The target is a BC1872 family protein from an unclassified Paenibacillus.

Target sequence: MIEFNSGLTNIYELTRSNLLELIDNNEILSSRSHCRRFIQHFELWPHEKQNYYIAVEVMRWIPNSPDIGYFATQDKFVSMHSFKPSECIFSAFSVYEHILIENRTSLIPCTNKGGRCWALKFDDLVIETSKTAEMAICKSSIIINYILRTKCA

Starting minibinder: MPSLQERFRALARRRASSAEEIRRLVAAYRRHARYKRETFAPYEDFLLPRAPPPTEEEVRELLREWEARR

Backbone model:
């Protein structure tokens, strides 16, 4: 008889927290470079495609159907219409919390020659910038997620 | 780290309240795997490893396990 084990469905979450604490500046720099072309393509996708990618590949949620939503955990369902991290700051903050490294990750407003923007930082190192906080978070999450994947390999 | 397929099986065992719900979850997983393959094929380096959809034997085993634990 196979045991139902709700504790074991959280193994990714325990591993993720530990791996996030091990990230260093060199990993951010190399992964930023490695992900650059993909992120340029991601920025051009329609929002629906961006949102689906973040939900499934970054948050690692299990889609029920492409047009219904996701199981965020065994016990929590998130509708497709309520999770739009590329457009909605509340959705984006769920992604931010997923990649948050306490005392090291920060979201900072900034100004450059292109105008106002947002930067997500790891220590003093900028991970990604964007015109909106939502996209700065989404783009940075791709880089952090890439690091987590390589640490799990 | 558990594969997406392993996480799906755990979800089905935990969430499903009927054999019909298990079959619906399996169908959704199969549609997702196809959609993901077709939509993001050029970007495989940025996708989680693709687990194959459950086989018919795996679905039968999941249903037997679920029935045994009701």
């Amino acid at each position: 008889m196979i045991e139902f084990n709700s504790g074991l469905t959280n193994i990714y979450e325990l591993t993720r927290s530990n791996l996030l604490e091990l990230i260093d500046n060199n990993e951010i720099l190399s992964s930023r470079s490695h992900c650059r072309r993909f992120i340029q393509h991601f920025e051009l996708w329609p929002h629906e495609k961006q949102n689906y990618y973040i939900a499934v590949e970054v948050m690692r949620w299990i889609p029920n159907s492409p047009d219904i939503g996701y199981f965020a955990t065994q016990d929590k369902f998130v509708s497709m219409h309520s999770f739009k991290p590329s457009e909605c700051i509340f959705s984006a903050f769920s992604v931010y919390e997923h990649i948050l490294i306490e005392n090291r990750t920060s979201l900072i407003p900034c100004t450059n020659k292109g105008g106002r923007c947002w930067a997500l930082k790891f220590d003093d190192l900028v991970i990604e910038t964007s015109k909106t906080a939502e996209m700065a978070i989404c783009k940075s999450s791709i880089i952090i997620n890439y690091i987590l994947r390589t640490k799990c390999a | 780290m558990p594969s997406l397929q392993e996480r799906f099986r755990a979800l089905a065992r935990r969430r499903a309240s009927s054999a019909e719900e298990i079959r619906r979850l399996v169908a959704a997983y199969r549609r997702h795997a196809r959609y993901k393959r077709e939509t993001f094929a050029p970007y495989e380096d940025f996708l989680l490893p693709r687990a194959p959809p459950p086989t018919e034997e795996e679905v039968r085993e999941l249903l037997r396990e679920w029935e045994a634990r009701r």

Every structure and binding outcome here is an in silico prediction from a model's assessment of the interface, with nothing measured in the lab.

What does the binder double mutation Leu47→Tyr + Trp66→Phe do?

Result: Predicted affinity is lower, so the starting design remains the baseline, the best design so far on which each mutant is built. Leu47, in the binder's long loop, rests against target Tyr53 and Glu57 and hydrogen-bonds through its backbone to Arg149. Trp66, in helix 3, has no consistent contact. Tyrosine may be too bulky at 47, though the mutant cannot be placed reliably on the target.

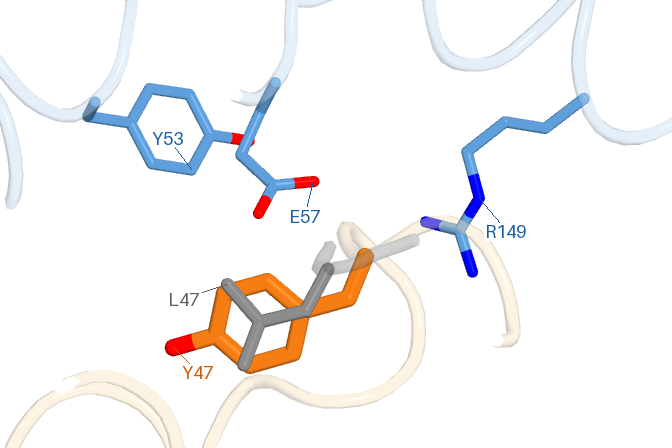
Leu47→Tyr, with the old side chain gray, the new one orange, and target Tyr53, Glu57 and Arg149 blue. These views use one predicted model apiece and draw its polar contacts as dashes; the text goes by what most predictions agree on, which may be fewer bonds.

How does Arg14→Ala + Tyr35→His fare?

Result: Predicted binding is about the same, and neither mutation is kept. In the baseline, Arg14 on helix 1 only grazes target Ser6 and Gln74, while Tyr35 on helix 2 leans on target Tyr52. Histidine might preserve some of that ring contact, but the mutant's position is uncertain.

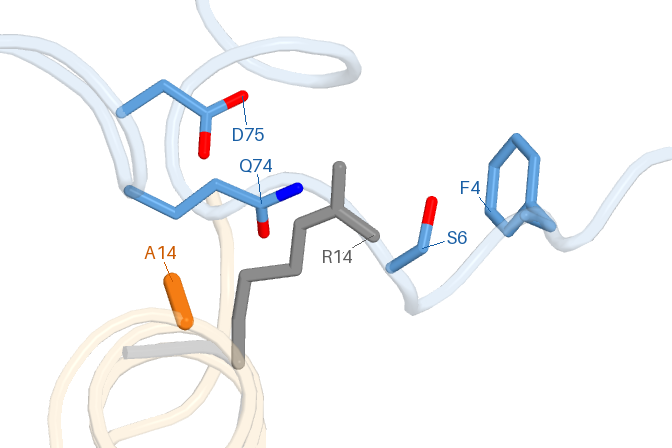
Arg14→Ala near target Ser6, Gln74 and Asp75.

What happens with Arg13→Tyr + Leu47→Tyr?

Result: This mutant underperforms in silico and is dropped. No dependable structure emerges, but Arg13 in helix 1 has no regular target contact to lose. Suspicion again falls on the tyrosine replacing leucine beside target Tyr53 and Glu57.

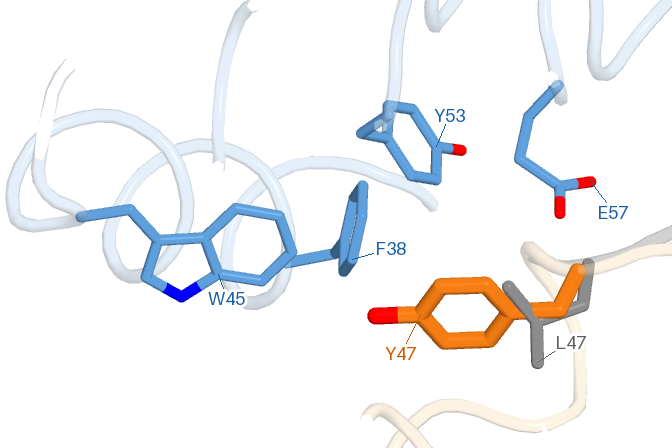
Leu47→Tyr with target Phe38, Trp45, Tyr53 and Glu57.

What about Arg14→Ser + His32→Arg?

Result: The pair is predicted to weaken binding, and the baseline stands. Arg14 is peripheral, whereas His32 on helix 2 hydrogen-bonds to target Tyr52 and nestles against Val56 and Pro63. A long, charged arginine plausibly suits this largely nonpolar patch poorly, although its contacts are unresolved.

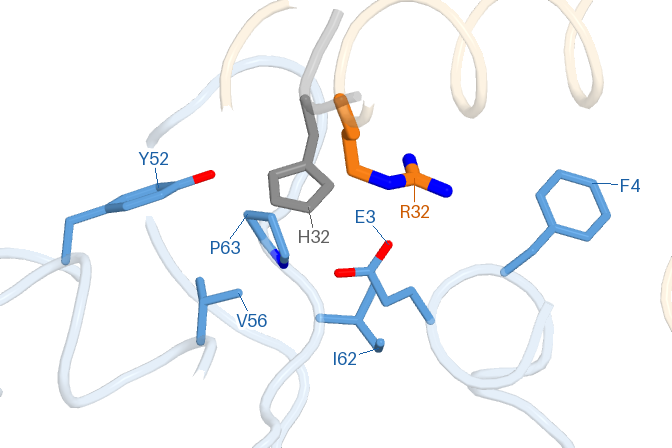
His32→Arg with target Tyr52, Val56, Ile62 and Pro63.

How does His32→Leu + Tyr43→Asn compare?

Result: It is predicted to destabilize the complex and is set aside. Leucine cannot reproduce histidine's hydrogen bond to target Tyr52, and asparagine lacks the ring that loop residue Tyr43 lays against target Phe38, His41 and Trp45. Either loss could matter, and there is no trustworthy structure to consult.

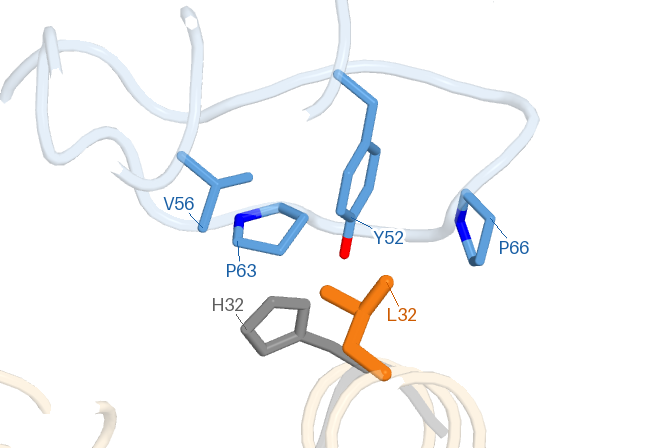
His32→Leu, overlaid on the baseline pose, with target Tyr52, Val56 and Pro63.

What is the effect of Leu47→Lys + Arg69→Tyr?

Result: Predicted affinity falls, leaving the baseline in place. Arg69 in helix 3 has no stable partner on the target. Lysine at 47 could in principle pair with target Glu57, but the model settles on no clear arrangement. Leucine's nonpolar contact with target Tyr53 may be worth more.

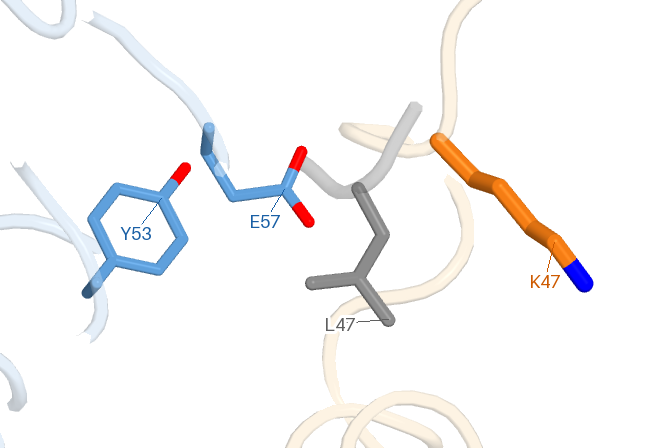
Leu47→Lys beside target Tyr53 and Glu57.

Where does Arg15→Asp + Arg69→Gln lead?

Result: The mutant underperforms the baseline in silico and is discarded. Arg15 on helix 1 lies along target Phe71 and Gln74, hydrogen-bonding to the latter's backbone. Aspartate is shorter and cannot donate that bond, a likely cost, though the mutant's binding mode is unclear.

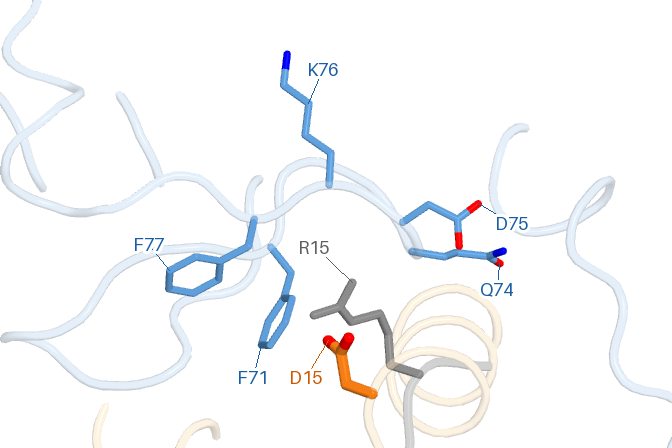
Arg15→Asp, overlaid on the baseline pose, with target Phe71, Gln74 and Asp75.

What comes of Arg14→Gln + Leu47→Ile?

Result: Binding is predicted to weaken, so neither mutation stays. The new contacts cannot be assigned, but tyrosine, lysine and isoleucine at binder position 47 have now all appeared in underperforming mutants. None came alone, yet together they suggest that leucine's particular shape suits target Tyr53 and Glu57.

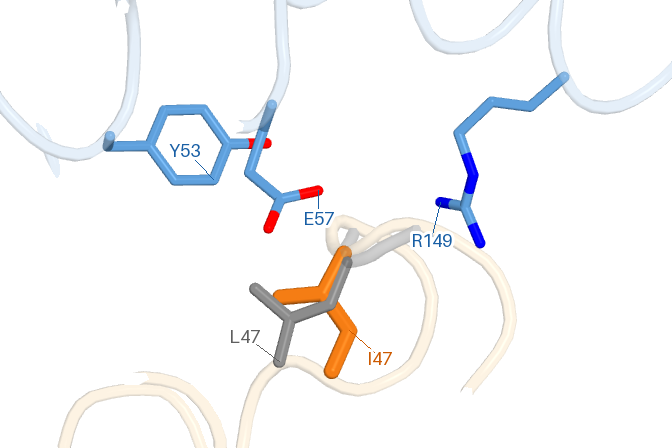
Leu47→Ile beside target Tyr53, Glu57 and Arg149.

How does Lys36→His + Asp45→Glu fare?

Result: Predicted affinity is much higher, and this mutant becomes the baseline. On helix 2, Lys36 formed a salt bridge with target Glu57; histidine hydrogen-bonds to that glutamate and also sits against Tyr52. In the loop, Glu45 keeps aspartate's backbone hydrogen bond to target Arg149 and, being longer, touches and hydrogen-bonds to His34.

Elsewhere, binder Phe8 meets target Ile62 and binder Arg50 forms a salt bridge with Glu57, while Leu47 loses its backbone bond to target Arg149. Both the added ring and the added reach could contribute.

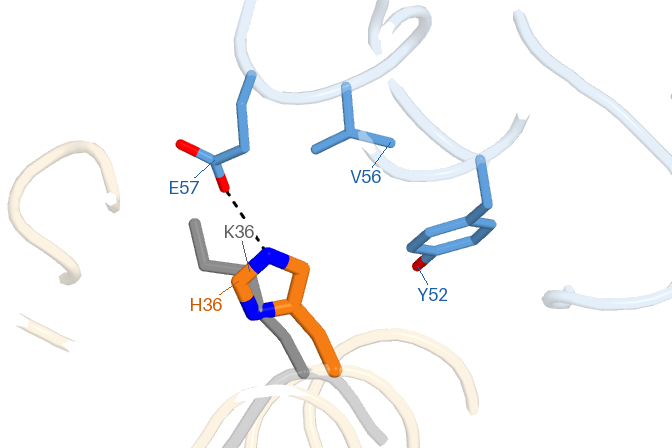
Lys36→His with target Tyr52, Val56 and Glu57.

What does Phe40→His + Tyr43→Glu do?

Result: It is predicted to destabilize the complex severely and is not adopted. In the binder loop, Phe40 fits among target Trp45, Lys49, Tyr52 and Tyr53, while Tyr43 covers target Phe38, His41 and Trp45. The mutant has no convincing placement, but a polar ring and a carboxylate are probably poor partners for such an aromatic surface.

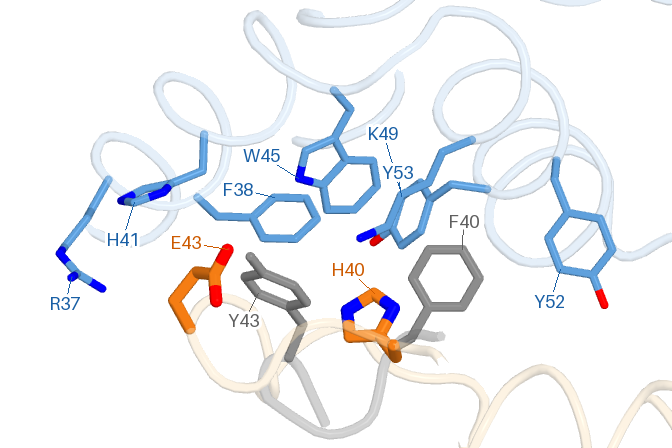
Phe40→His + Tyr43→Glu with target Phe38, His41, Trp45, Tyr52 and Tyr53.

What about Arg7→Ala + Tyr35→Glu?

Result: Predicted affinity is far lower, and the baseline holds. Arg7 on helix 1 hydrogen-bonds to the backbone of target Arg60 and touches Ile62, while binder Tyr35 contacts target Tyr52 and Pro66. Removing both a hydrogen-bond donor and a ring could explain the drop, though the resulting geometry is undetermined.

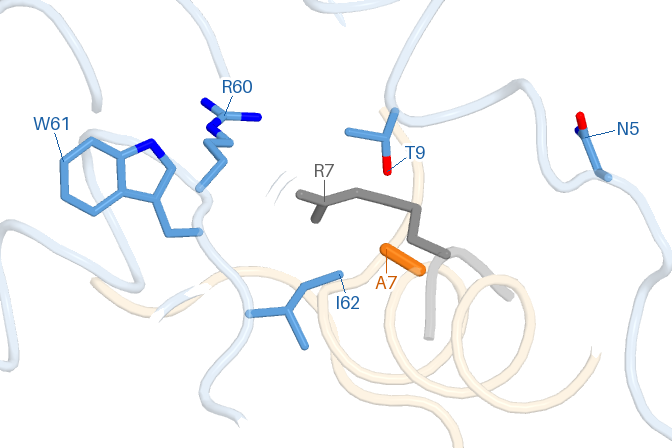
Arg7→Ala near target Arg60, Trp61 and Ile62.

How does Arg7→Glu + Glu45→His compare?

Result: This mutant underperforms badly in silico and is dropped. Glutamate at 7 cannot donate arginine's hydrogen bond to the target Arg60 backbone, and histidine at 45 may not reproduce glutamate's bond to target His34. Both explanations are tentative without a reliable model of the complex.

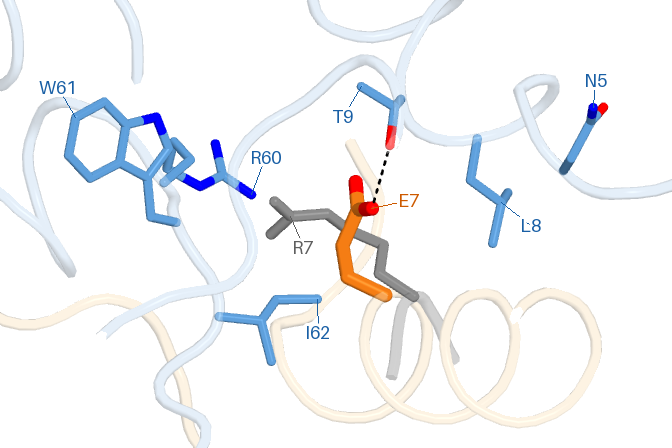
Arg7→Glu near target Thr9, Arg60 and Ile62.

What happens with His32→Ser + Leu48→Asn?

Result: The pair is predicted to strengthen binding greatly, and both mutations join the baseline. Ser32 gives up histidine's contacts with target Tyr52 and Val56, stays against Pro63 and hydrogen-bonds to the Ser65 backbone. In the loop, Asn48 keeps leucine's backbone bond to target Glu57 and its contact with Arg149. It trades packing against Glu57 and Arg60 for hydrogen bonds to Glu57's side chain and backbone.

Binder Ala28 also gains a backbone-to-backbone bond with target Ser65, and binder Pro2 and Arg14 reach target Leu8 and Asn5, respectively. The small serine may let helix 2 settle closer while asparagine satisfies polar groups, but their shares cannot be separated.

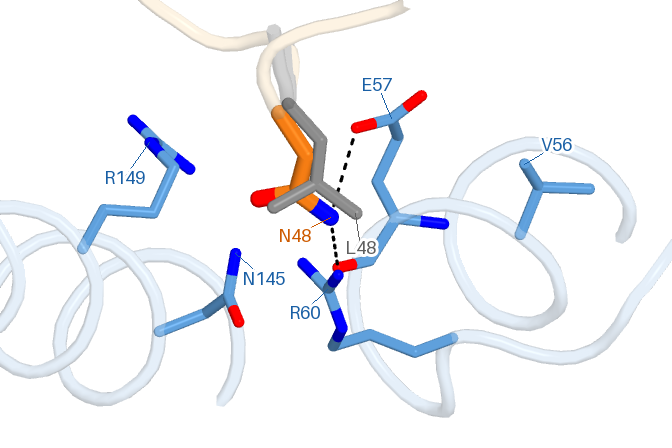
Leu48→Asn with target Glu57, Arg60 and Arg149.

What is the effect of Leu11→Phe + Thr39→Asn?

Result: The mutant outperforms the baseline in silico and replaces it. Phe11 on helix 1 meets the same target residues as leucine, Ile62, Phe71 and Gln74, perhaps covering them more fully with its ring. Asn39 on helix 2 retains threonine's contact with target Lys49 and adds a hydrogen bond to it through the binder backbone. Binder Tyr29 gains contact with target Pro63, while Pro2 leaves target Leu8, and Leu4 and Phe8 leave target Ile62. Either mutation could drive the gain.

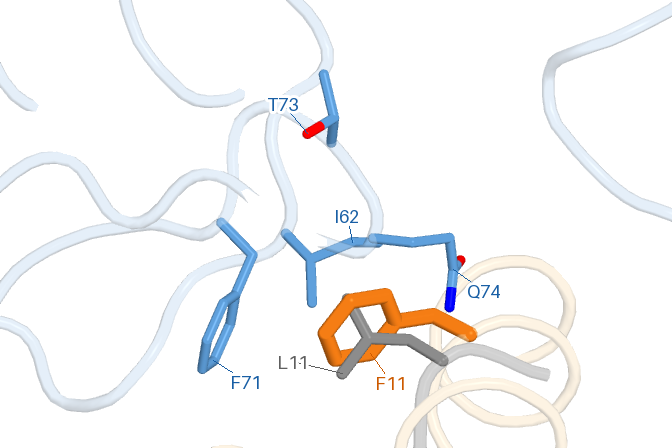
Leu11→Phe with target Ile62, Phe71 and Gln74.

Where does Arg15→Ser + Ser32→Glu lead?

Result: Predicted affinity is lower, so the baseline is unchanged. Ser15 loses arginine's hold on target Phe71 and the Gln74 backbone. Glu32 hydrogen-bonds to target Tyr52 instead of Ser65, and binder Ala28 and Tyr29 lose their respective links to target Ser65 and Pro63. This fits a preference for a small residue at 32, although losing Arg15 could also account for the result.

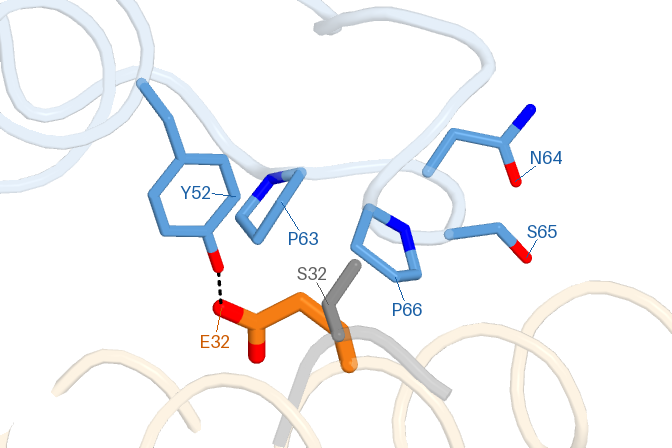
Ser32→Glu with target Tyr52, Pro63 and Ser65.

What comes of Ala28→Met + Phe46→Tyr?

Result: Binding is predicted to weaken sharply, and the mutant is discarded. Met28 on helix 2 still touches target Asn64 but loses alanine's backbone bond to Ser65. In the loop, Tyr46 keeps most of phenylalanine's contacts and adds a hydrogen bond to the target His34 backbone, yet no longer meets Tyr146. Extra bulk at either site may disturb a close fit by more than a new bond repays.

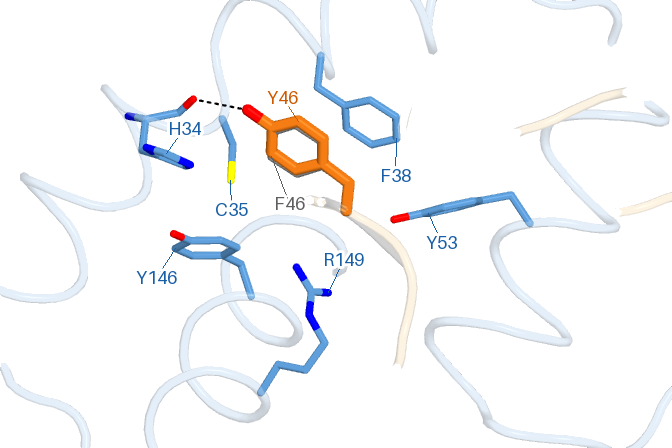
Phe46→Tyr among target His34, Cys35, Phe38 and Tyr146.

How does Arg31→Met + Phe40→Met fare?

Result: It is predicted to destabilize the complex markedly, and neither mutation is kept. Met31 on helix 2 touches target Ser65 and Pro66 but lacks arginine's hydrogen bond to Ser65. Met40 has the same neighbors as phenylalanine, though a flexible chain may match their rings less well. The whole binder also shifts, gaining contacts with target Val56 and Arg60 while its Glu45 parts from target His34.

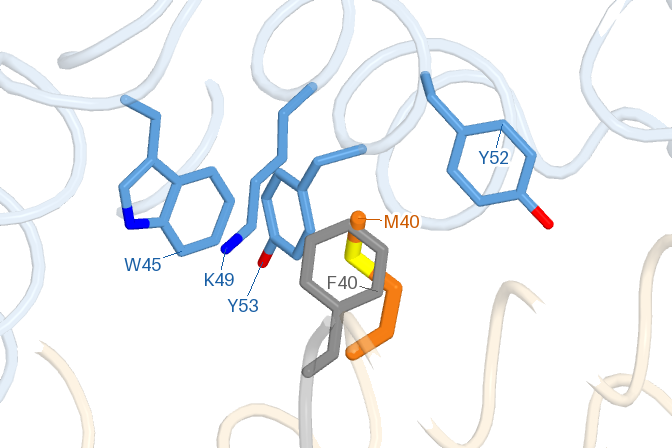
Phe40→Met among target Trp45, Lys49, Tyr52 and Tyr53.

What does Arg7→Tyr + Ala28→Ser do?

Result: Predicted affinity drops steeply, and the baseline stays. Tyr7 abandons arginine's contacts with target Thr9 and Arg60 for Ile62, Phe71 and Gln74. Binder Phe11 loses target Ile62 and Gln74, suggesting that the rings compete for one patch. Ser28 hydrogen-bonds to target Asn64 and the Ser65 backbone, but alanine's backbone-to-backbone link is gone.

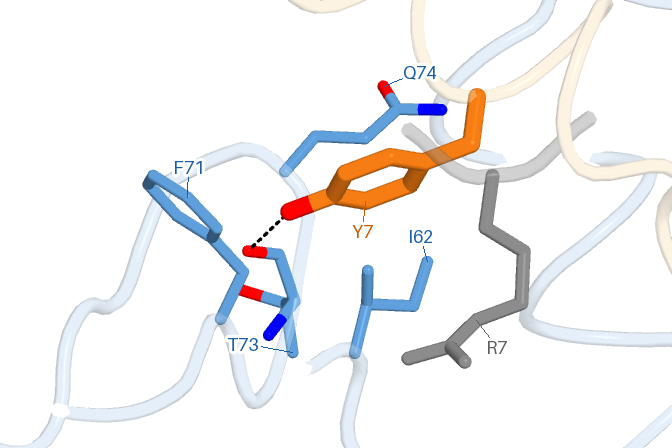
Arg7→Tyr, with the baseline binder overlaid on the new pose, near target Ile62, Phe71 and Gln74.

What about Glu6→Arg + Arg31→Lys?

Result: Predicted affinity is essentially unchanged, and the baseline is retained. Position 6 on helix 1 makes no lasting target contact with either side chain. Lys31 stays against target Ser65 without arginine's hydrogen bond, which suggests that this bond matters little.

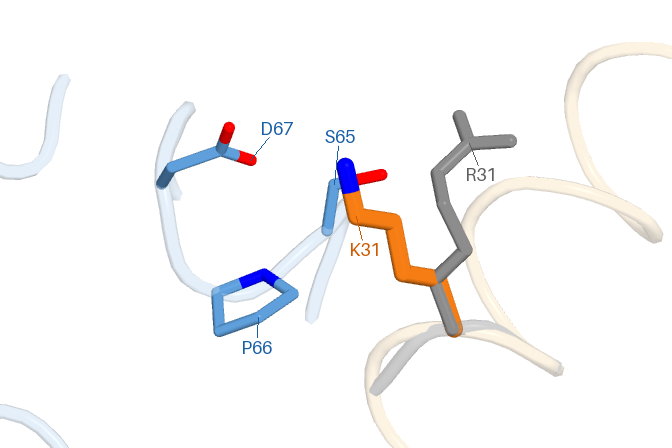
Arg31→Lys beside target Ser65, Pro66 and Asp67.

The best design overall carries Leu11→Phe + His32→Ser + Lys36→His + Thr39→Asn + Asp45→Glu + Leu48→Asn. It far outperforms the starting design in silico, and its interface is predicted with confidence.

Final sequence: MPSLQERFRAFARRRASSAEEIRRLVAAYRRSARYHRENFAPYEEFLNPRAPPPTEEEVRELLREWEARR

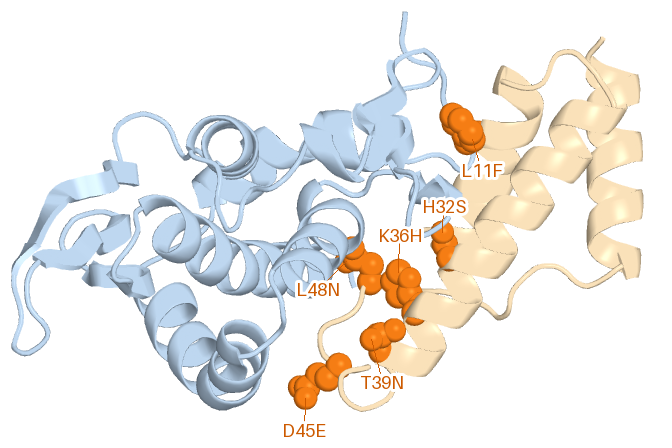
The whole final complex, with the target pale blue, the binder pale orange and side chains that differ from the start as orange spheres.

What does this target want from a binder? Because the mutations came in pairs, preferences at single positions are inferences. In the binder loop, the predictions favor aromatic side chains: Phe40, Tyr43 and Phe46 cover the target surface around Phe38, Trp45, Tyr53 and Tyr146. They also favor leucine at 47, flanked by hydrogen-bonding residues, with Glu45 reaching target His34 and Asn48 engaging target Glu57.

On helix 2, the predictions favor small residues at 28 and 32, where the binder approaches the target backbone from Pro63 to Ser65. Histidine at 36 bridges target Tyr52 and Glu57, and asparagine at 39 meets target Lys49. On helix 1, they favor phenylalanine at 11 against target Ile62 and Phe71, with arginines at 7 and 15 donating hydrogen bonds to the target backbone at Arg60 and Gln74.

The predictions argue against replacing those arginines or Leu47, putting bulk at 28 or 32, and exchanging the loop's aromatic residues for more polar or flexible ones. Binder positions 6, 14 and 31 appear more forgiving, at least of arginine, alanine and lysine, respectively.